Scientist: The target is a response regulator receiver domain-containing protein from Alphaproteobacteria.

Target sequence: MDPVTILLVDDEASVLNVFEDALADAGFEVRTVADGRKAIQYLAAADPPVQGLITDIRLGDGPDGWEVARAAREIEPLMPVVYTSGDSAADWASKGVPNSIMLQKPFALAQLVTAISQLLNESSMAVPDRGDAENGK

Starting minibinder sequence: SSEANVMLILAYLADALKEEPAEDIIKLVRKNYERVEKRLKRLIKEAKEAGDEARAKELEEKLKRSKEVHEIIIAFLKAQ

Co-folded model of the target and the binder:
């Protein structure tokens, strides 16, 4: 099966490396960018296409993670979005895109994998012939 | 606003044009939109088959908006 491609956005290289390794170990194909400008450019003209977004909120100069996620949802209205933040999650209720998840640092790497996987399953719930979702007629 | 989000997309596509020809970017934007359109049309069909009229209508509105945004992006790129 083709791997699911995740765009991972964080301005800290060490975070990108750690999160990328965890996602790759879980079977995702990962594309990494270090700023919001490049994230939006990639989303609009992605090859391969992006099927999930993981973004930090603070990305230095340029668009922040809130802006990246909103741009992503203009391009792909059902884009799975996971936010990561070192600050409190207080702004997520007002600034987060609908049906997203916020992970406040520090979190276990398994939480990152679980969050994006859950949203991917929810956004693709009409995917034919998957797992224990089979029902009797 | 929805308009501000689109303007941000256009601003950063303009930056990409400094490094790549508009025709190459248009090709990728169209390829990406075709996948979005195909997925939304599939989900709309499935919602209708399930009798979920509210979901079908919501998805149709998302498809309409996605097409509007796509056309704005393509018009912008062609004007460059």
């Amino acid at each position: 099966m083709d791997p699911v491609t995740i765009l991972l956005v964080d301005d800290e290289a060490s975070v990108l490396n750690v999160f990328e390794d965890a996602l790759a170990d879980a079977g995702f194909e990962v594309r990494t960018v270090a700023d919001g400008r490049k994230a939006i450019q990639y989303l609009a003209a992605a090859d391969p296409p992006v099927q999930g977004l993981i973004t930090d909120i603070r990305l230095g100069d340029g668009p922040d993670g809130w802006e990246v996620a909103r741009a992503a949802r203009e391009i792909e209205p059902l884009m799975p979005v996971v936010y990561t933040s070192g600050d409190s999650a207080a702004d997520w209720a007002s600034k987060g895109v609908p049906n997203s998840i916020m992970l406040q640092k520090p979190f276990a790497l398994a939480q990152l994998v679980t969050a994006i996987s859950q949203l991917l399953n929810e956004s693709s719930m009409a995917v034919p012939d998957r797992g224990d979702a089979e029902n009797g007629k | 606003s929805s308009e501000a989000n689109v303007m941000l997309i256009l601003a950063y596509l303009a930056d990409a044009l400094k490094e790549e020809p508009a025709e190459d970017i248009i090709k990728l934007v169209r390829k990406n939109y075709e996948r979005v359109e195909k997925r939304l049309k599939r989900l709309i069909k499935e919602a209708k088959e399930a009798g979920d009229e509210a979901r079908a209508k919501e998805l149709e509105e998302k498809l309409k908006r996605s097409k509007e945004v796509h056309e704005i992006i393509i018009a912008f790129l062609k004007a460059q």

Colleague: All structures and binding effects discussed here are inferred by computation, not measured.

Scientist: Estimate whether p.Asn5Ser, in the binder's first helix, improves, impairs or maintains binding.

Colleague: It likely improves binding greatly, and this mutant becomes the parent sequence. Asn5 hydrogen-bonds to and lies against the target's Arg70 and Glu74, while serine simply rests on Arg70. Some hydrogen bonds elsewhere also go, but binder Leu40 and Leu59 now meet target Leu78. The smaller side chain may let the binder settle into better nonpolar packing.

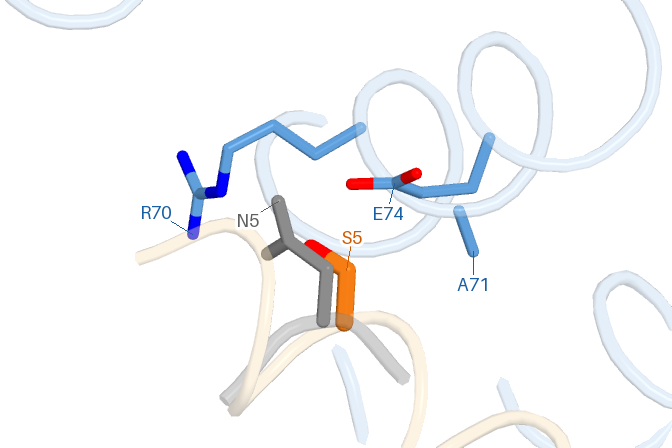
The p.Asn5Ser site, with the old side chain gray, the new one orange, and target Arg70, Ala71 and Glu74 blue. Only one of the repeated predictions is pictured each time, with dashes for its possible hydrogen bonds; a bond that most other predictions lack is treated as absent in the text.

Scientist: Say whether p.Val69Met, in the third helix, hurts or helps binding.

Colleague: It is predicted to hurt badly, so valine stays. Val69 only grazes target Glu74. Methionine presses against it, while binder Val6 loses Glu74 and binder Leu40 loses target Pro77. A longer nonpolar chain offers little to a carboxylate and may displace its neighbors.

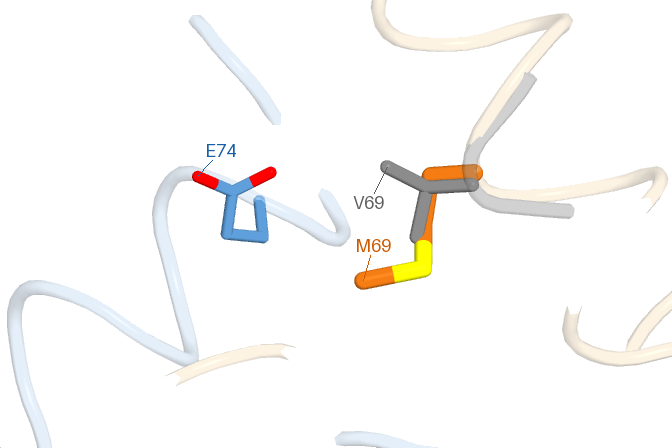
The p.Val69Met mutation beside target Glu74.

Scientist: Is p.Ser66Tyr, in the same helix, harmful or helpful?

Colleague: Very harmful, the predictions suggest, and it is dropped. Ser66 rests on target Pro77. Tyrosine keeps that contact, lies against target Ile75 and hydrogen-bonds to its backbone. However, other contacts shift: binder Leu40 leaves Pro77, and binder Val29 leaves target Ala45. Making room for the ring may cost more than the new bond repays.

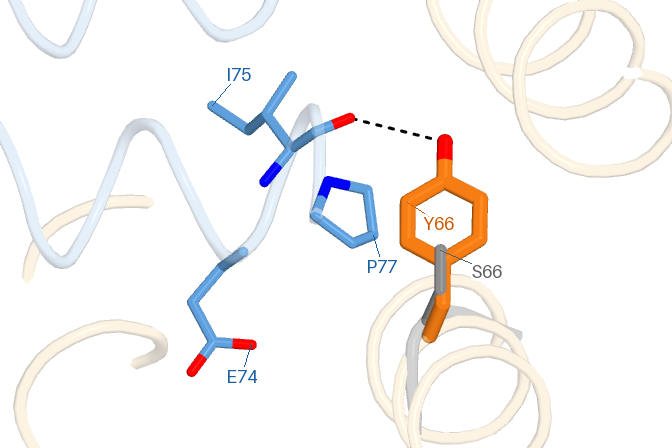
The p.Ser66Tyr mutation with target Glu74, Ile75 and Pro77.

Scientist: Would you expect p.Val69Gly to improve, impair or maintain binding?

Colleague: It likely impairs binding severely, so the parent sequence stands. Like valine, glycine hardly reaches target Glu74, but binder Arg65 loses its salt bridge to that residue, and binder Leu40 again comes off target Pro77. Glycine may loosen the helix. With methionine also faring poorly, this position seems to prefer an intermediate size.

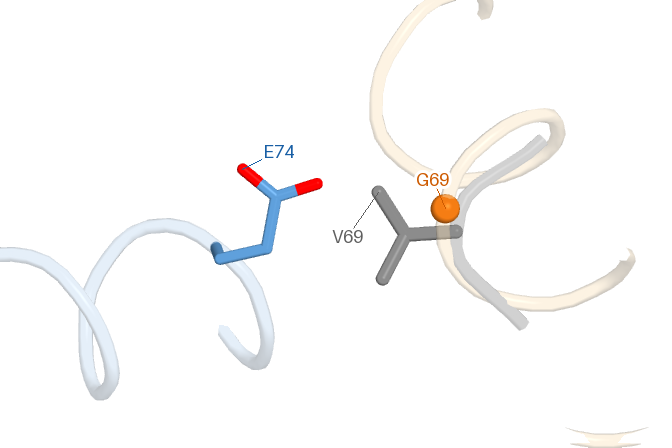
The p.Val69Gly mutation near target Glu74.

Scientist: Does p.Tyr12Lys, in the first helix, hurt or help?

Colleague: Neither, as modelled, and it is not kept. Tyr12 lies across target Arg37, Ile40, Gln41 and Pro63, and lysine retains all but Pro63. Its hydrocarbon stem can apparently stand in for the ring, which suggests that aromatic character is unnecessary here.

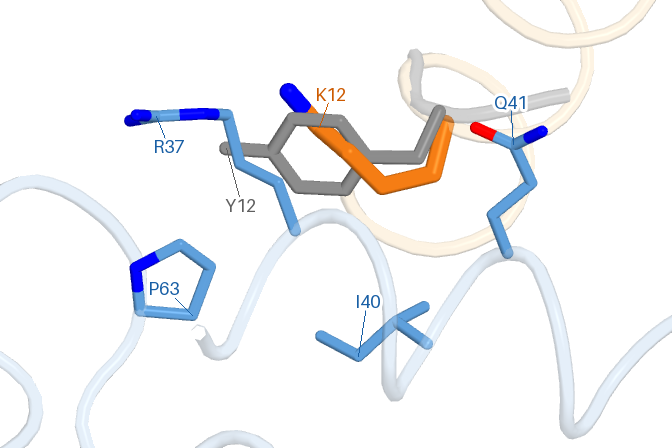
The p.Tyr12Lys mutation among target Arg37, Ile40, Gln41 and Pro63.

Scientist: Is p.Ser66Met harmful or helpful?

Colleague: Apparently neither, since predicted binding is about the same. Serine stays. Methionine extends the contact with target Pro77 to Ile75, as tyrosine does, but leaves the surrounding contacts intact. A flexible chain can probably adapt to a space that a rigid ring cannot.

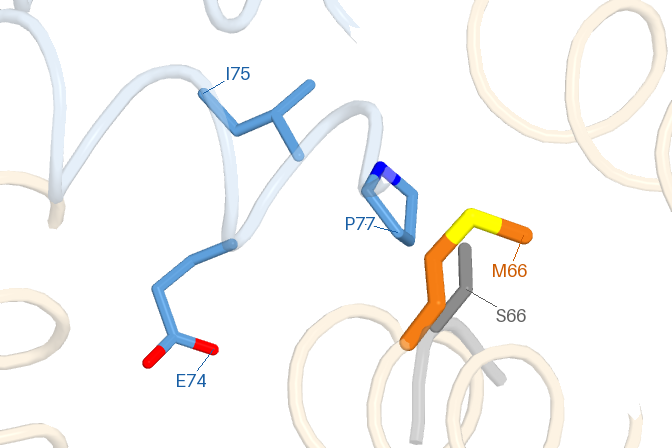
The p.Ser66Met mutation with target Glu74, Ile75 and Pro77.

Scientist: Estimate the effect of p.Leu43Phe, in the binder's second helix.

Colleague: It likely impairs binding greatly and is set aside. The binder's Leu43 only brushes target Leu78, Ser123 and Ser124. Phenylalanine sits against Leu78, while binder Val29 loses target Ala45. The ring might shift the helix, though these modest changes do not really explain so large a penalty.

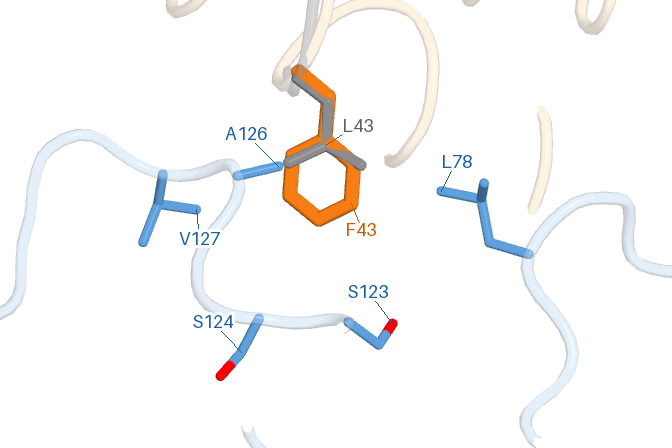
The p.Leu43Phe mutation near target Leu78, Ser123, Ser124, Ala126 and Val127.

Scientist: Say whether p.Ser5Asp hurts or helps.

Colleague: It hurts predicted binding a great deal, so serine remains. Where serine just touches target Arg70, aspartate forms a salt bridge with it, but also brings a negative charge close to target Glu74. Repulsion may outweigh the bridge. Size probably matters too, since the similarly shaped but neutral asparagine also fares far worse than serine.

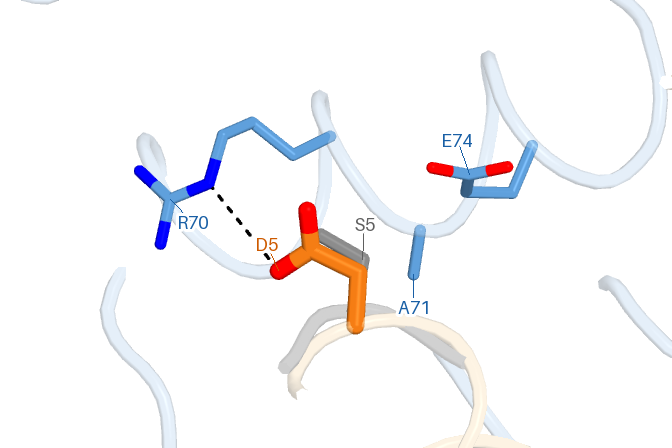
The p.Ser5Asp mutation with target Arg70, Ala71 and Glu74.

Scientist: Is p.Lys31Asn, in the second helix, harmful or helpful?

Colleague: Neither, by the predictions, and the parent sequence is unchanged. Lys31 forms a salt bridge with target Asp47, whereas asparagine merely skims target Pro49. The bridge seems to add little, as often happens when water competes for the charges.

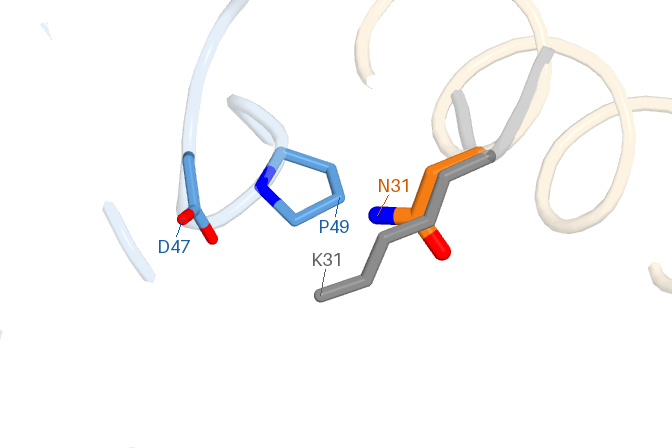
The p.Lys31Asn mutation near target Asp47 and Pro49.

Scientist: Estimate whether p.Tyr12Ala improves, impairs or maintains binding.

Colleague: It likely improves binding, and it joins Ser5 in the parent sequence. Alanine still meets target Arg37, Ile40 and Gln41, and binder Leu8 takes over the contact with target Pro63. Binder Val6, Val29 and Ser66 lose some packing. Because long lysine only matches tyrosine, the gain plausibly comes from smallness, with a methyl group fitting more easily against the target helix.

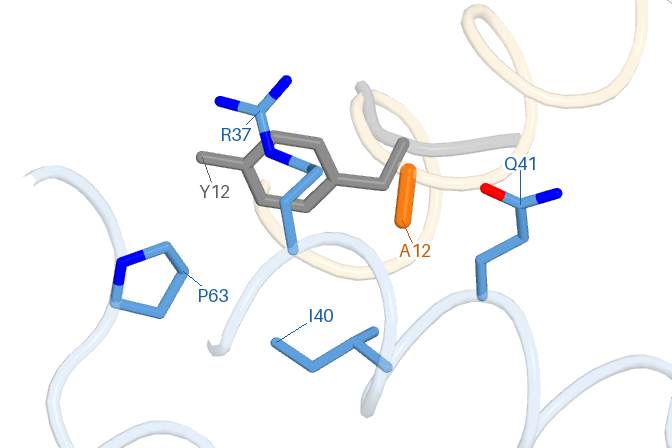
The p.Tyr12Ala mutation among target Arg37, Ile40, Gln41 and Pro63.

Scientist: Does p.Asn32Ile, in the second helix, hurt or help?

Colleague: Neither, as computed, so asparagine stays. Asn32 has only glancing contact with target Leu43, Ala44, Pro49 and Ile75. Isoleucine nestles against target Ala44, Ala45 and Pro49, which suit a nonpolar chain, but binder Leu40 loses target Pro77. The gain and loss may cancel.

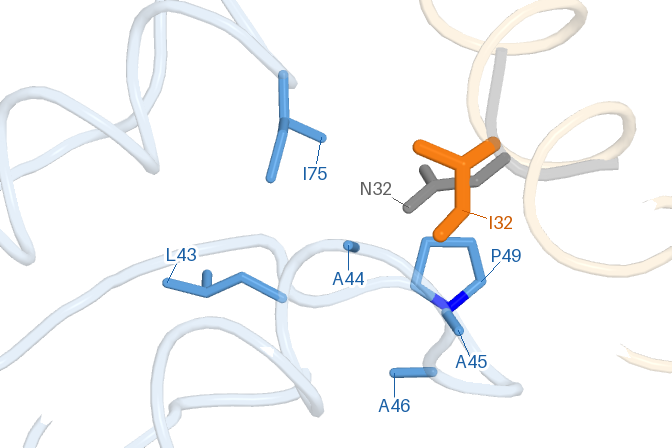
The p.Asn32Ile mutation with target Leu43, Ala44, Ala45, Pro49 and Ile75.

Scientist: Is p.Arg65Lys, in the third helix, harmful or helpful?

Colleague: Apparently neither in the predictions, and it is not adopted. Arginine's salt bridge to target Glu74 disappears, with lysine scarcely reaching it. Binder Val69 also leaves Glu74, but binder Ser2 hydrogen-bonds to it and binder Ser5 moves against it, which may compensate.

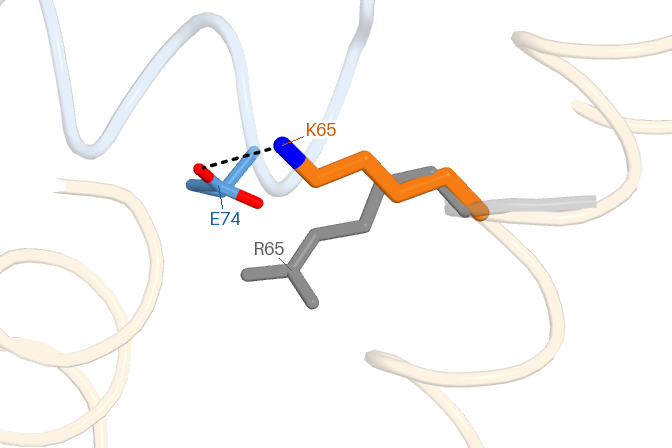
The p.Arg65Lys mutation beside target Glu74.

Scientist: With Ala12 in the parent sequence, does p.Leu43Phe improve, impair or maintain binding?

Colleague: It likely maintains binding, and leucine is retained. Leucine's faint contacts give way to fuller ones with target Leu78, Ser123, Ser124 and Ala126. The same mutation is very costly alongside Tyr12, so Ala12 may seat the binder in a way that leaves the ring room. A mutation's effect can depend on another helix.

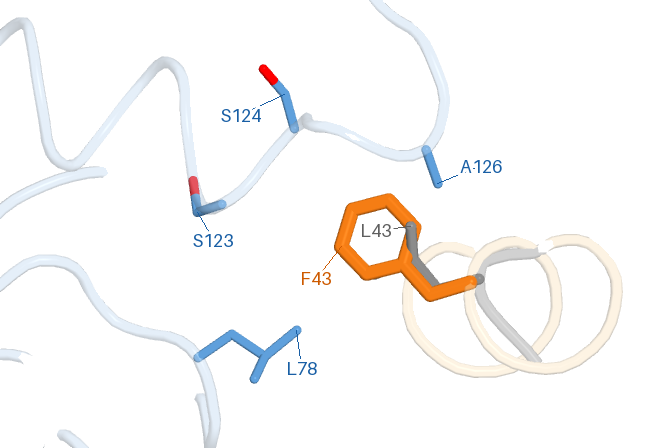
The p.Leu43Phe mutation near target Leu78, Ser123, Ser124 and Ala126.

Scientist: Say whether p.Ile9Tyr, in the first helix, hurts or helps.

Colleague: It is predicted to hurt severely, so isoleucine stays. Ile9 fits a nonpolar patch made by target Ile40, Ala71 and Ile75. The mutant cannot be placed reliably on the target, so its contacts are unknown. Tyrosine is probably too large for the patch, and its hydroxyl may lack a partner there.

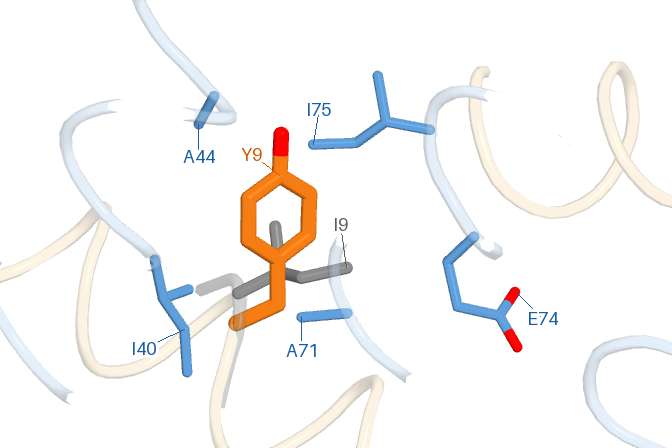
The p.Ile9Tyr mutation with target Ile40, Ala44, Ala71, Glu74 and Ile75.

Scientist: Is p.Asn32Phe harmful or helpful?

Colleague: Harmful, as modelled, and it is dropped. Phenylalanine replaces asparagine's light touch with packing against target Pro49, Ile75 and Glu76. Since isoleucine is tolerated, nonpolar character is unlikely to be the problem. The larger ring may crowd the site or shield Glu76 from water.

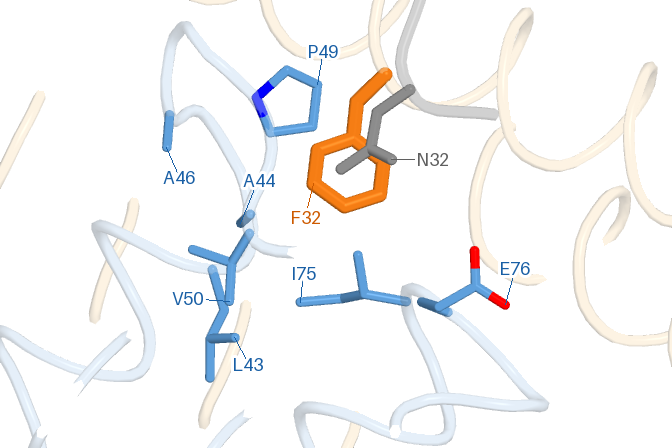
The p.Asn32Phe mutation near target Ala44, Pro49, Ile75 and Glu76.

Scientist: Estimate what p.Asp15Glu, in the first helix, does to binding.

Colleague: It likely maintains binding, and aspartate stays. Asp15 forms a salt bridge with target Arg37, while the longer glutamate gives that up and only grazes target Gln41. This pairing seems dispensable, at least when the negative charge is preserved.

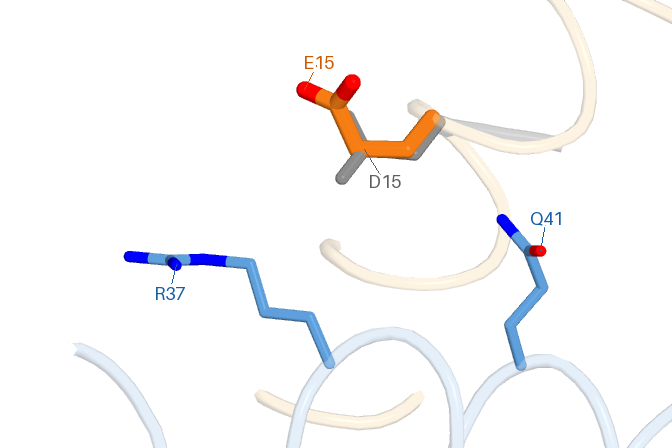
The p.Asp15Glu mutation beside target Arg37 and Gln41.

Scientist: Does p.Ser66Ala hurt or help?

Colleague: Neither, by prediction, so it is not carried forward. In this parent sequence, Ser66 only brushes target Ile75 and Pro77, while alanine rests on Pro77. The hydroxyl appears unnecessary, and the added contact brings no clear gain.

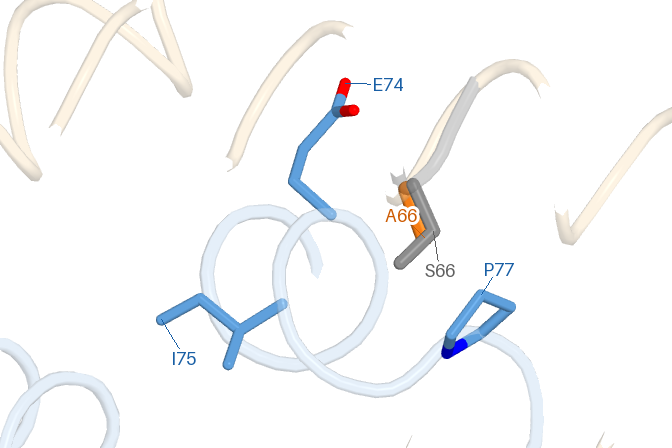
The p.Ser66Ala mutation with target Glu74, Ile75 and Pro77.

Scientist: Which sequence ranks best overall?

Colleague: The mutant carrying p.Asn5Ser and p.Tyr12Ala. It is predicted to bind far better than the start, with a confidently modelled interface.

Its sequence is: SSEASVMLILAALADALKEEPAEDIIKLVRKNYERVEKRLKRLIKEAKEAGDEARAKELEEKLKRSKEVHEIIIAFLKAQ

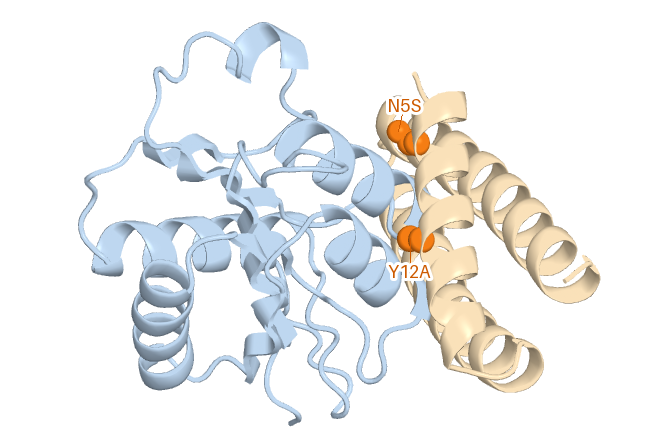
The final complex, with the target pale blue, the binder pale orange, and the side chains of binder Ser5 and Ala12 as orange spheres.

Scientist: What does this target want from a binder?

Colleague: The predictions favor a compact face on the binder's first helix: small, uncharged Ser5 against target Arg70, small Ala12 against target Arg37, Ile40 and Gln41, and aliphatic Ile9 on target Ile40, Ala71 and Ile75. From the other helices, binder Leu40, Leu59 and Lys62 cover the target's loop at Pro77 and Leu78, though no mutant tests them, and medium-sized Val69 sits by target Glu74. The salt bridges from binder Asp15, Lys31 and Arg65 each appear individually expendable.

The predictions disfavor aromatic rings at binder positions 9, 32 and 66, aspartate at 5, and glycine or methionine at 69. Phenylalanine at binder position 43 is neutral at best. Overall, they favor side chains small enough to let the helices sit comfortably on the target over bulkier ones that add contacts of their own.